Editing an antibody Fv against a PilT domain protein

The starting design is an antibody Fv that sits with both of its chains against the helices and loops of a PilT domain protein from Geodermatophilaceae. All structures here are models, and the effects on binding are estimated from them without any experimental test.

Target sequence: MRVLLDTHALVWAATTPERLGSGADVLADADVRLVSAVSIWELAIKQHLGKLSVGSDVRVWTRRVTSELVLDHLPVTADHAAAVEHLPDVHRDPFDRLLVAQAVAEGAVLLTADDRLTAYGDVVRLVG

Starting design: VH: EVQLVESGGGLVQPGGSLRLSCAASEFIFSDQAMSWVRQAPGKGLEWVSVIAEGDNTAYADSVKGRFTISRDNSKNTLYLQMNSLRAEDTGVYYCARSKNETMEYWGQGTLVTVSS VL: DIQMTQSPSSLSASVGDRVTITCQASQDIFFDLNWYQQKPGKAPKLLIFDADDLQTGVPSRFSASGSGTDFTFTISSLQPEDIATYYCHQNYNLGYTFGQGTRLEIK

Co-folded model of the target and the binder:
């Protein structure tokens, strides 16, 4: 099973994995664990604004967490970006819409704490 | 269901202190942004303070240096320590918990009256 | 702090009318604008988040739009239970702020 972490799921996996609940087992049992450049971008914005803190420089933190949790980086491709056009109008957040599009394109399940995303269907798995 | 209950409001003289508490019923407290929002009698909502994910804090300019937000995760409780109280601090104080970065859960409020 | 300016401060309308409230931010907040409803004696209730997304359980007559500094909230057909004060709110940064409110009455 291929798994894609959203921003909060990534932070929880790295700091307080008990908060993932059953998502911790899904992550541990996954064949491939993906972290998107979209989530790193969102983390950088939120930490700059003070809305979220990982306690260190985002680049340094990301490198450490990727190694410790054995994550594969997922870049944003033109095909990922274009696929957003065909998503249903569930909500407007461009970070979330791109993550859902990437999950579909990569055959992955998106792990998220945002229950608003469950409207996208089985591509999304709620954690937390 | 998440329930928030504020307490600690009351009558206090100018220059005095109060500590407000907000008890939460059923969530892991440490990972959610929590806010205090006040409303003077007959007036609009005024954000007072927030403690964010990762424990960053922020305060409205009108209370900075006088109020301190904190939380005790073992008790699922948010606090607001209010010092050097002024008449303009009078109002109903709500605690609010964010979900998906918006203040979705609110308590019923506790009244603070600062008067001689 | 980011200043949020609502207009109008009060509004009187008839059942069935279309109602529009505007909110202006003192700086670009992108889409980080939310709308709350507060009925007398009650805590505020979230109606709309991320500028135009409807909260679960909120009637479809409520809608909103906008980005950057200029935002609009609309009730397409006013109902008696919509009597309340409406607030815009920004969560772009930690220094959250509310507009001053728009009191809505039925005439």
């Amino acid at each position: 099973m291929r798994v894609l972490l959203d921003t909060h799921a990534l932070v929880w996996a790295a700091t307080t994995p008990e908060r993932l609940g059953s998502g911790a087992d899904v992550l541990a049992d996954a064949d491939v664990r993906l972290v998107s450049a979209v989530s790193i971008w969102e983390l950088a914005i939120k930490q700059h604004l003070g809305k979220l803190s990982v306690g260190s420089d985002v680049r340094v933190w990301t490198r450490r967490v990727t190694s410790e949790l054995v994550l594969d980086h997922l870049p944003v491709t033109a095909d990922h970006a274009a696929a957003v056009e065909h998503l249903p109008d569930v909500h407007r957040d461009p970070f979330d819409r791109l993550l859902v599009a990437q999950a579909v394109a990569e055959g992955a399940v998106l792990l998220t704490a945002d229950d608003r995303l469950t409207a996208y269907g089985d591509v999304v798995r709620l954690v937390g | 269901e998440v329930q928030l209950v504020e307490s600690g409001g009351g009558l206090v003289q100018p220059g005095g202190s109060l500590r407000l508490s907000c008890a939460a019923s059923e969530f892991i407290f440490s990972d959610q942004a929590m806010s205090w929002v006040r409303q003077a009698p007959g007036k609009g909502l005024e954000w007072v303070s927030v403690i964010a994910e990762g424990d960053n804090t922020a305060y409205a300019d009108s209370v900075k240096g006088r109020f301190t937000i904190s939380r005790d995760n073992s008790k699922n409780t948010l606090y607001l320590q209010m010092n050097s109280l002024r008449a303009e601090d009078t109002g109903v104080y709500y605690c609010a918990r964010s979900k998906n970065e918006t203040m979705e859960y609110w308590g019923q409020g506790t009244l603070v009256t600062v008067s001689s | 702090d980011i200043q949020m300016t609502q207009s109008p401060s009060s509004l009187s309308a008839s059942v069935g009318d279309r109602v529009t409230i505007t909110c202006q931010a003192s700086q670009d907040i992108f889409f980080d604008l939310n709308w709350y409803q507060q009925k007398p004696g009650k805590a505020p209730k979230l109606l709309i988040f991320d500028a135009d997304d409807l909260q679960t359980g909120v009637p479809s007559r409520f809608s909103a739009s906008g980005s950057g500094t200029d935002f609009t909230f609309t009730i397409s057909s006013l109902q008696p239970e919509d009597i309340a004060t409406y607030y815009c709110h920004q969560n772009y940064n930690l220094g959250y702020t509310f507009g001053q409110g728009t009191r809505l009455e039925i005439k």

Binder residues carry H: or L: for the heavy or light chain, target residues have no prefix, and numbering runs sequentially along each chain. CDR-H1 lies against R19, while CDR-H2 meets H8 and the loop from G50 to L52. CDR-H3 forms salt bridges with K46, K51 and D115 and hydrogen bonds with D114 and R116. The light chain covers H91 and R92, reaches R116, and places CDR-L3 along L49 to K51. Each mutant is compared with the baseline, the best design so far.

The first mutant is H:A52V/L:D50S/L:D53S. H:A52 rests on K51. L:D50 hydrogen-bonds to R92 through its backbone but lies near the like-charged D93, and L:D53 touches H91 and R92, bonding to the latter's backbone. Predicted affinity is essentially unchanged, and the baseline stays. Valine still meets K51, while the serines only graze the target. H:E53 gains a hydrogen bond to W12 and a salt bridge to R19, and H:D31 loses its own bridge to R19. These gains and losses may cancel.

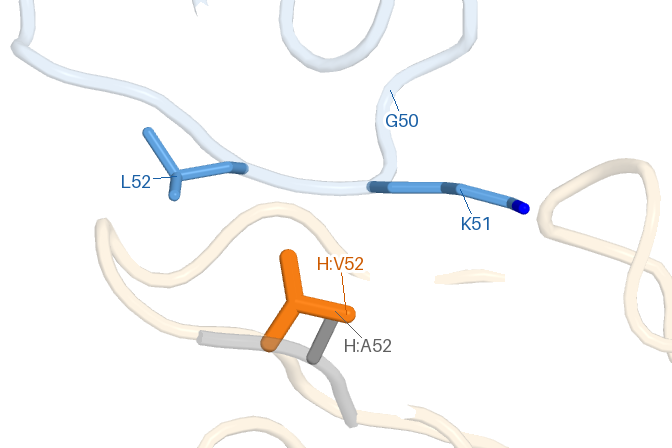
H:A52V is shown beside G50, K51 and L52, with the old side chain gray, the new one orange and target residues blue. Only one of the repeated predictions is pictured each time, with dashes for its possible hydrogen bonds; a bond that most other predictions lack is treated as absent in the text.

H:Q32D replaces a glutamine that has no lasting contact with the target. The mutant is level with the baseline by the score and is not kept. The aspartate forms a salt bridge with R19, and H:F29 also comes against that arginine, but L:Y92 loses its contact with L49. A new ion pair need not bring a net gain, perhaps because both charges must shed water to form it.

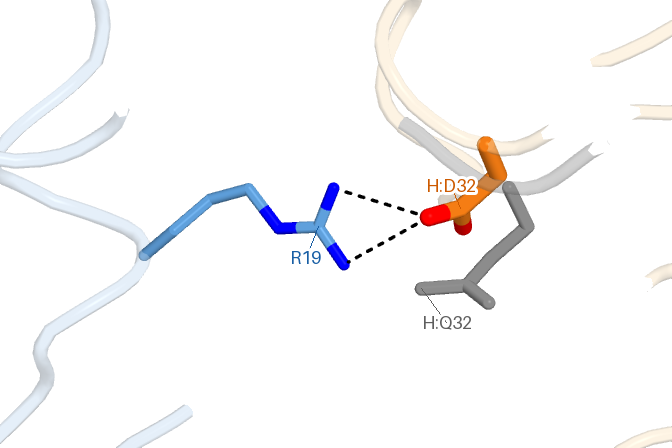
H:Q32D is shown with R19.

L:N91L alters a CDR-L3 residue whose backbone hydrogen-bonds to K51. Predicted affinity is lower. The backbone bond survives, while the bond from L:Q55 to R116 disappears. The local contacts do not explain the result, although the site may suit a polar side chain better than a hydrophobic one.

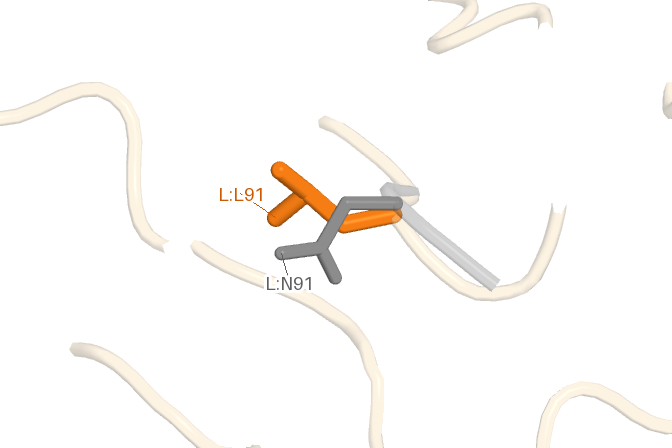
L:N91L is shown, with no target residue near enough to draw.

H:E101M removes the CDR-H3 carboxylate that pairs with K46 and K51. By the score the mutant is comparable to the baseline, which is retained. The Fv adopts a different pose, in which the methionine just brushes S67. The tie therefore compares two arrangements and does not show that the glutamate is dispensable in the original one.

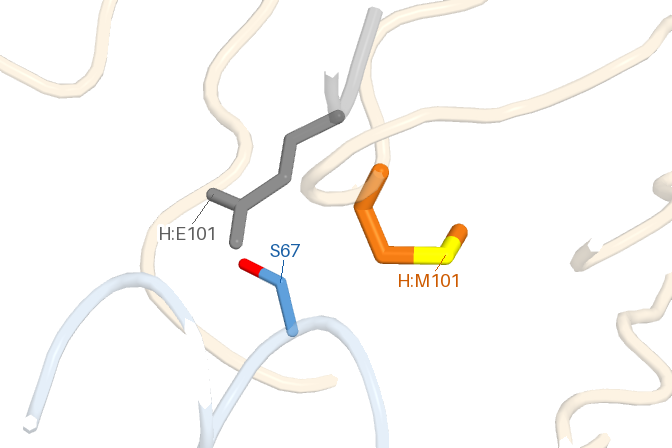
H:E101M is shown near S67, with the old binder laid onto the new pose.

H:A52K/H:T102S/L:D50S changes the alanine against K51, the threonine that hydrogen-bonds to R116, and the aspartate beside R92 and D93. This mutant is far inferior by the score. Its pose is too uncertain for contacts to be read. A lysine placed against K51 could cause both crowding and repulsion, but the effects of the three edits cannot be separated.

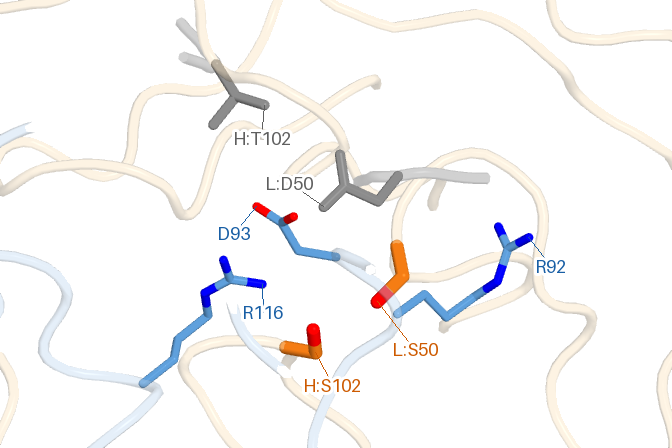
L:D50S and H:T102S are shown with R92, D93 and R116.

H:E53D shortens by one methylene a residue that hydrogen-bonds to H8 and lies against L52. Predicted affinity falls, and the Fv can no longer be placed reliably. Since the charge is conserved, reach is the likely issue: aspartate may be too short to serve both partners.

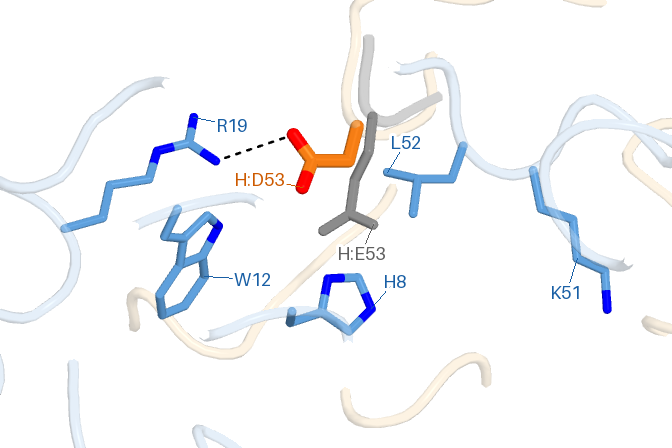
H:E53D is shown among H8, W12, R19, K51 and L52.

H:Q32D/H:S98D/L:N91Q edits two heavy-chain residues without persistent target contacts, along with the asparagine whose backbone bonds to K51. The mutant is superior by the score and becomes the baseline, carrying all three edits forward. H:D32 only skims R19, H:D98 makes no stable contact, and L:Q91 keeps the backbone bond, while H:E101 loses its salt bridge to K51. These contacts offer no clear explanation. H:Q32D alone made little difference, so the gain presumably involves the other edits or the combination, possibly through loop shape or added negative charge near a largely basic site.

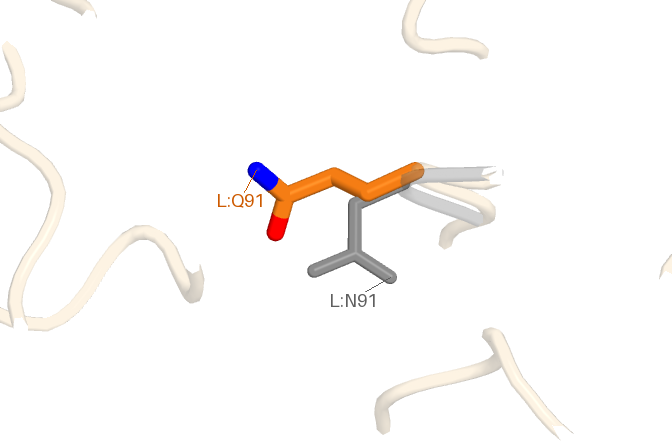
L:N91Q is shown, with no target residue within drawing range.

In H:F29Y/H:D32E/L:D53E, each side chain grows a little. In the baseline, H:F29 lies against R19, H:D32 skims it, and L:D53 now only grazes R92. Predicted affinity is lower, and the edits are dropped. H:Y29 stays on R19, H:E32 forms a salt bridge with it, and L:E53 touches H91 and bonds to the R92 backbone. H:R97 is no longer close to the like-charged R19, but H:A52 loses its contact with K51. The longer side chains may make their local contacts at the expense of the overall fit.

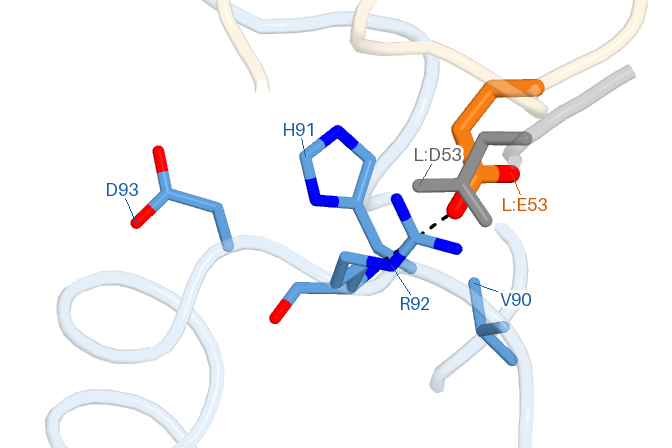
L:D53E is shown with V90, H91, R92 and D93.

L:Y96E puts an acid in place of a CDR-L3 tyrosine that has no regular target partner. The result is inferior by the score. The glutamate finds no partner either, so direct contacts do not account for the loss. This part of CDR-L3 commonly lies against the heavy chain, and the ring may help support the binding loops.

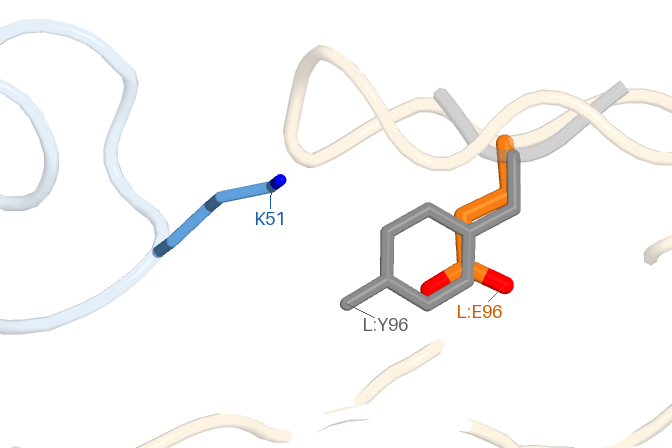
L:Y96E is shown with K51.

H:S30Y enlarges a CDR-H1 serine that does not consistently reach the target. Predicted affinity is higher, and the edit joins the baseline. The tyrosine lies against R19, while H:D31 gives up both its packing and its salt bridge there. H:E101 also settles against K46. An aromatic ring can offer arginine a broad surface and a cation–π interaction, which plausibly outweigh the lost ion pair.

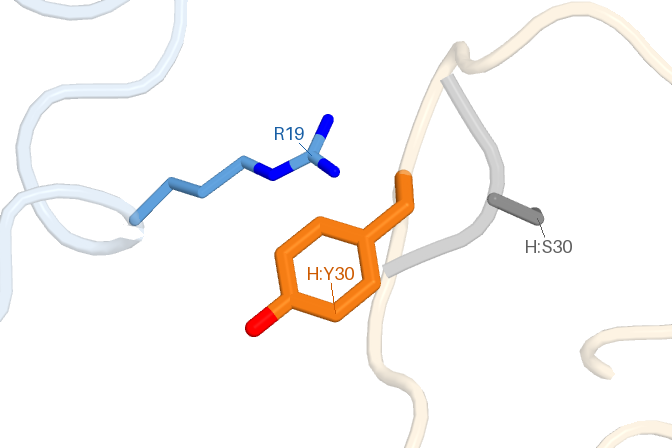
H:S30Y is shown with R19.

H:Y30D exchanges that ring on R19 for a carboxylate. The mutant is inferior by the score, so tyrosine stays. Despite its complementary charge, the aspartate hardly reaches R19. Elsewhere L:L94 gains contact with K51, and L:Q55 loses its bond to R116. Taken together, serine, tyrosine and aspartate suggest that this position rewards size and packing surface more than charge.

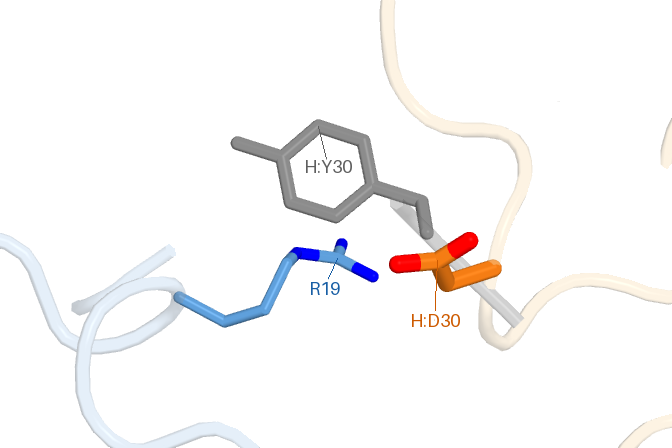
H:Y30D is shown with R19.

H:D55G removes a CDR-H2 side chain with no sustained target contact. Predicted affinity rises, and this mutant becomes the baseline. The glycine makes no steady contact of its own, and the new contact, between L:F31 and P94, is on the other chain. The effect is probably indirect. Glycine permits backbone angles that other residues disfavor, and may relax the turn carrying H:E53 and H:N56.

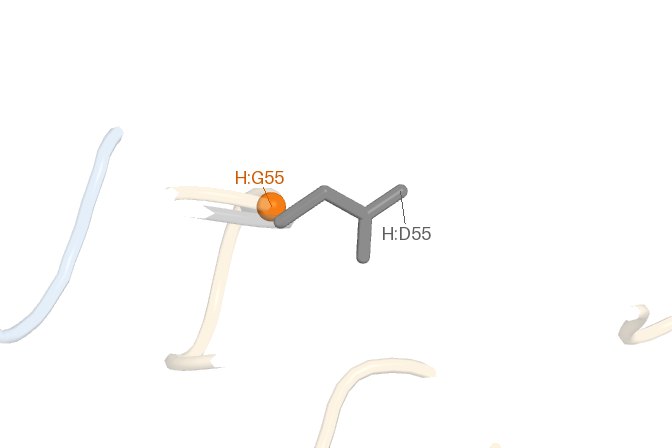
H:D55G is shown, with no target residue close enough to include.

H:R97I/L:D32K/L:D50E alters two residues that lie near like charges, H:R97 by R19 and L:D50 by D93, together with L:D32, which has no settled target contact. Predicted affinity is far lower, and no dependable pose emerges. The longer glutamate may press its charge toward D93, the charge reversal may disfavor this basic surface, or CDR-H3 may need the arginine at its base. No single edit can be blamed.

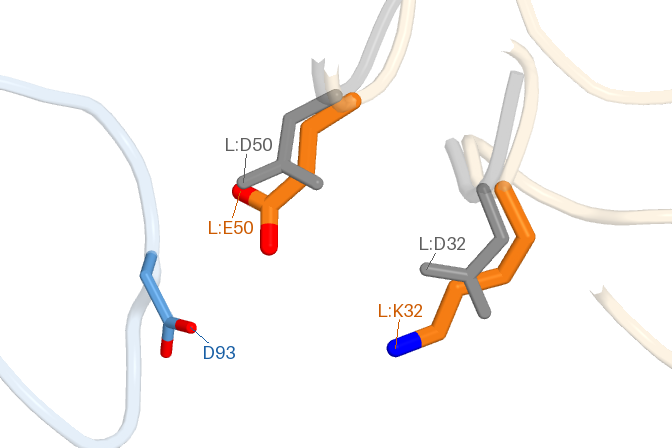
L:D50E and L:D32K are shown with D93, with the mutant laid onto the earlier design's pose.

L:F31Y adds a hydroxyl to the ring that rests on P94. Predicted affinity is about the same, and the baseline keeps phenylalanine. The tyrosine touches R92 as well as P94, which suggests that the ring common to both residues does the useful work.

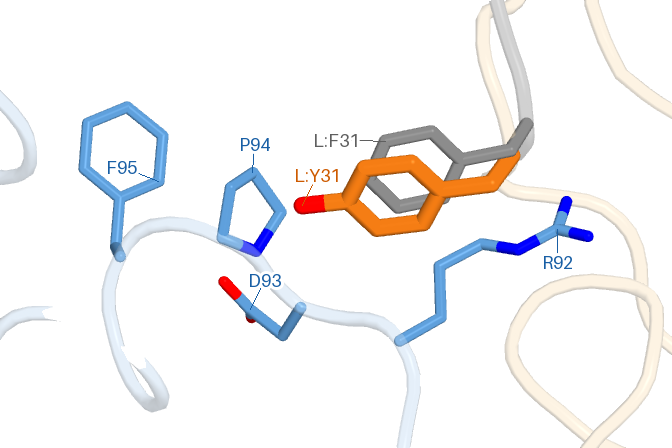
L:F31Y is shown with R92, D93, P94 and F95.

The best design overall is H:S30Y/H:Q32D/H:D55G/H:S98D/L:N91Q. Its predicted affinity is far higher than that of the starting design, and its interface is modeled with confidence.

Final design: VH: EVQLVESGGGLVQPGGSLRLSCAASEFIFYDDAMSWVRQAPGKGLEWVSVIAEGGNTAYADSVKGRFTISRDNSKNTLYLQMNSLRAEDTGVYYCARDKNETMEYWGQGTLVTVSS VL: DIQMTQSPSSLSASVGDRVTITCQASQDIFFDLNWYQQKPGKAPKLLIFDADDLQTGVPSRFSASGSGTDFTFTISSLQPEDIATYYCHQQYNLGYTFGQGTRLEIK

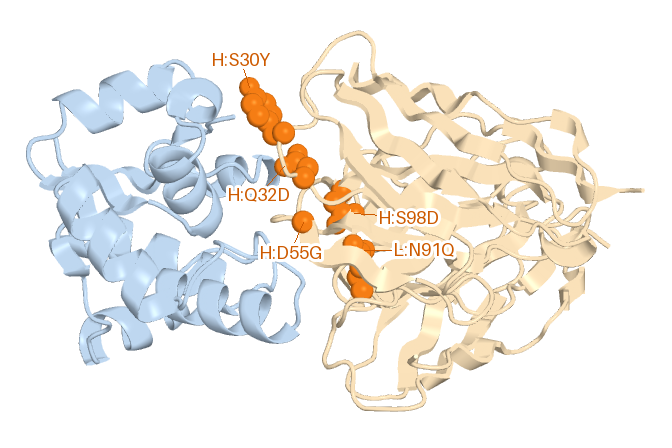
The final complex is shown with the target pale blue, the binder pale orange and the side chains that differ from the start as orange spheres.

The predictions favor a binder that meets this target's basic residues with packing surface as well as opposite charge. R19 is best served by an aromatic ring at H:30, with H:D32 forming a salt bridge alongside in the final model. The patch around H8 and L49 to S53 favors the full length of glutamate at H:53, and is also held by a small nonpolar residue at H:52 and by H:N56, L:Y92 and L:L94. In CDR-H3, H:K99 pairs with D115, H:N100 bonds to D114 and D115, and H:E101 pairs with K46. The light chain supplies the acids L:D52 and L:D53 for R92, phenylalanine or tyrosine at L:31 for P94, and L:F49 and L:Q55 for R116.

Behind these contacts, the predictions favor glycine at H:55, tyrosine at L:96, and H:D98 and L:Q91 as a set with H:D32. They disfavor aspartate at H:30 or H:53, leucine at L:91 and glutamate at L:96. The combinations that introduce lysine at H:52 or L:32 fare worst, and extra salt bridges to R19 do not by themselves ensure higher predicted affinity.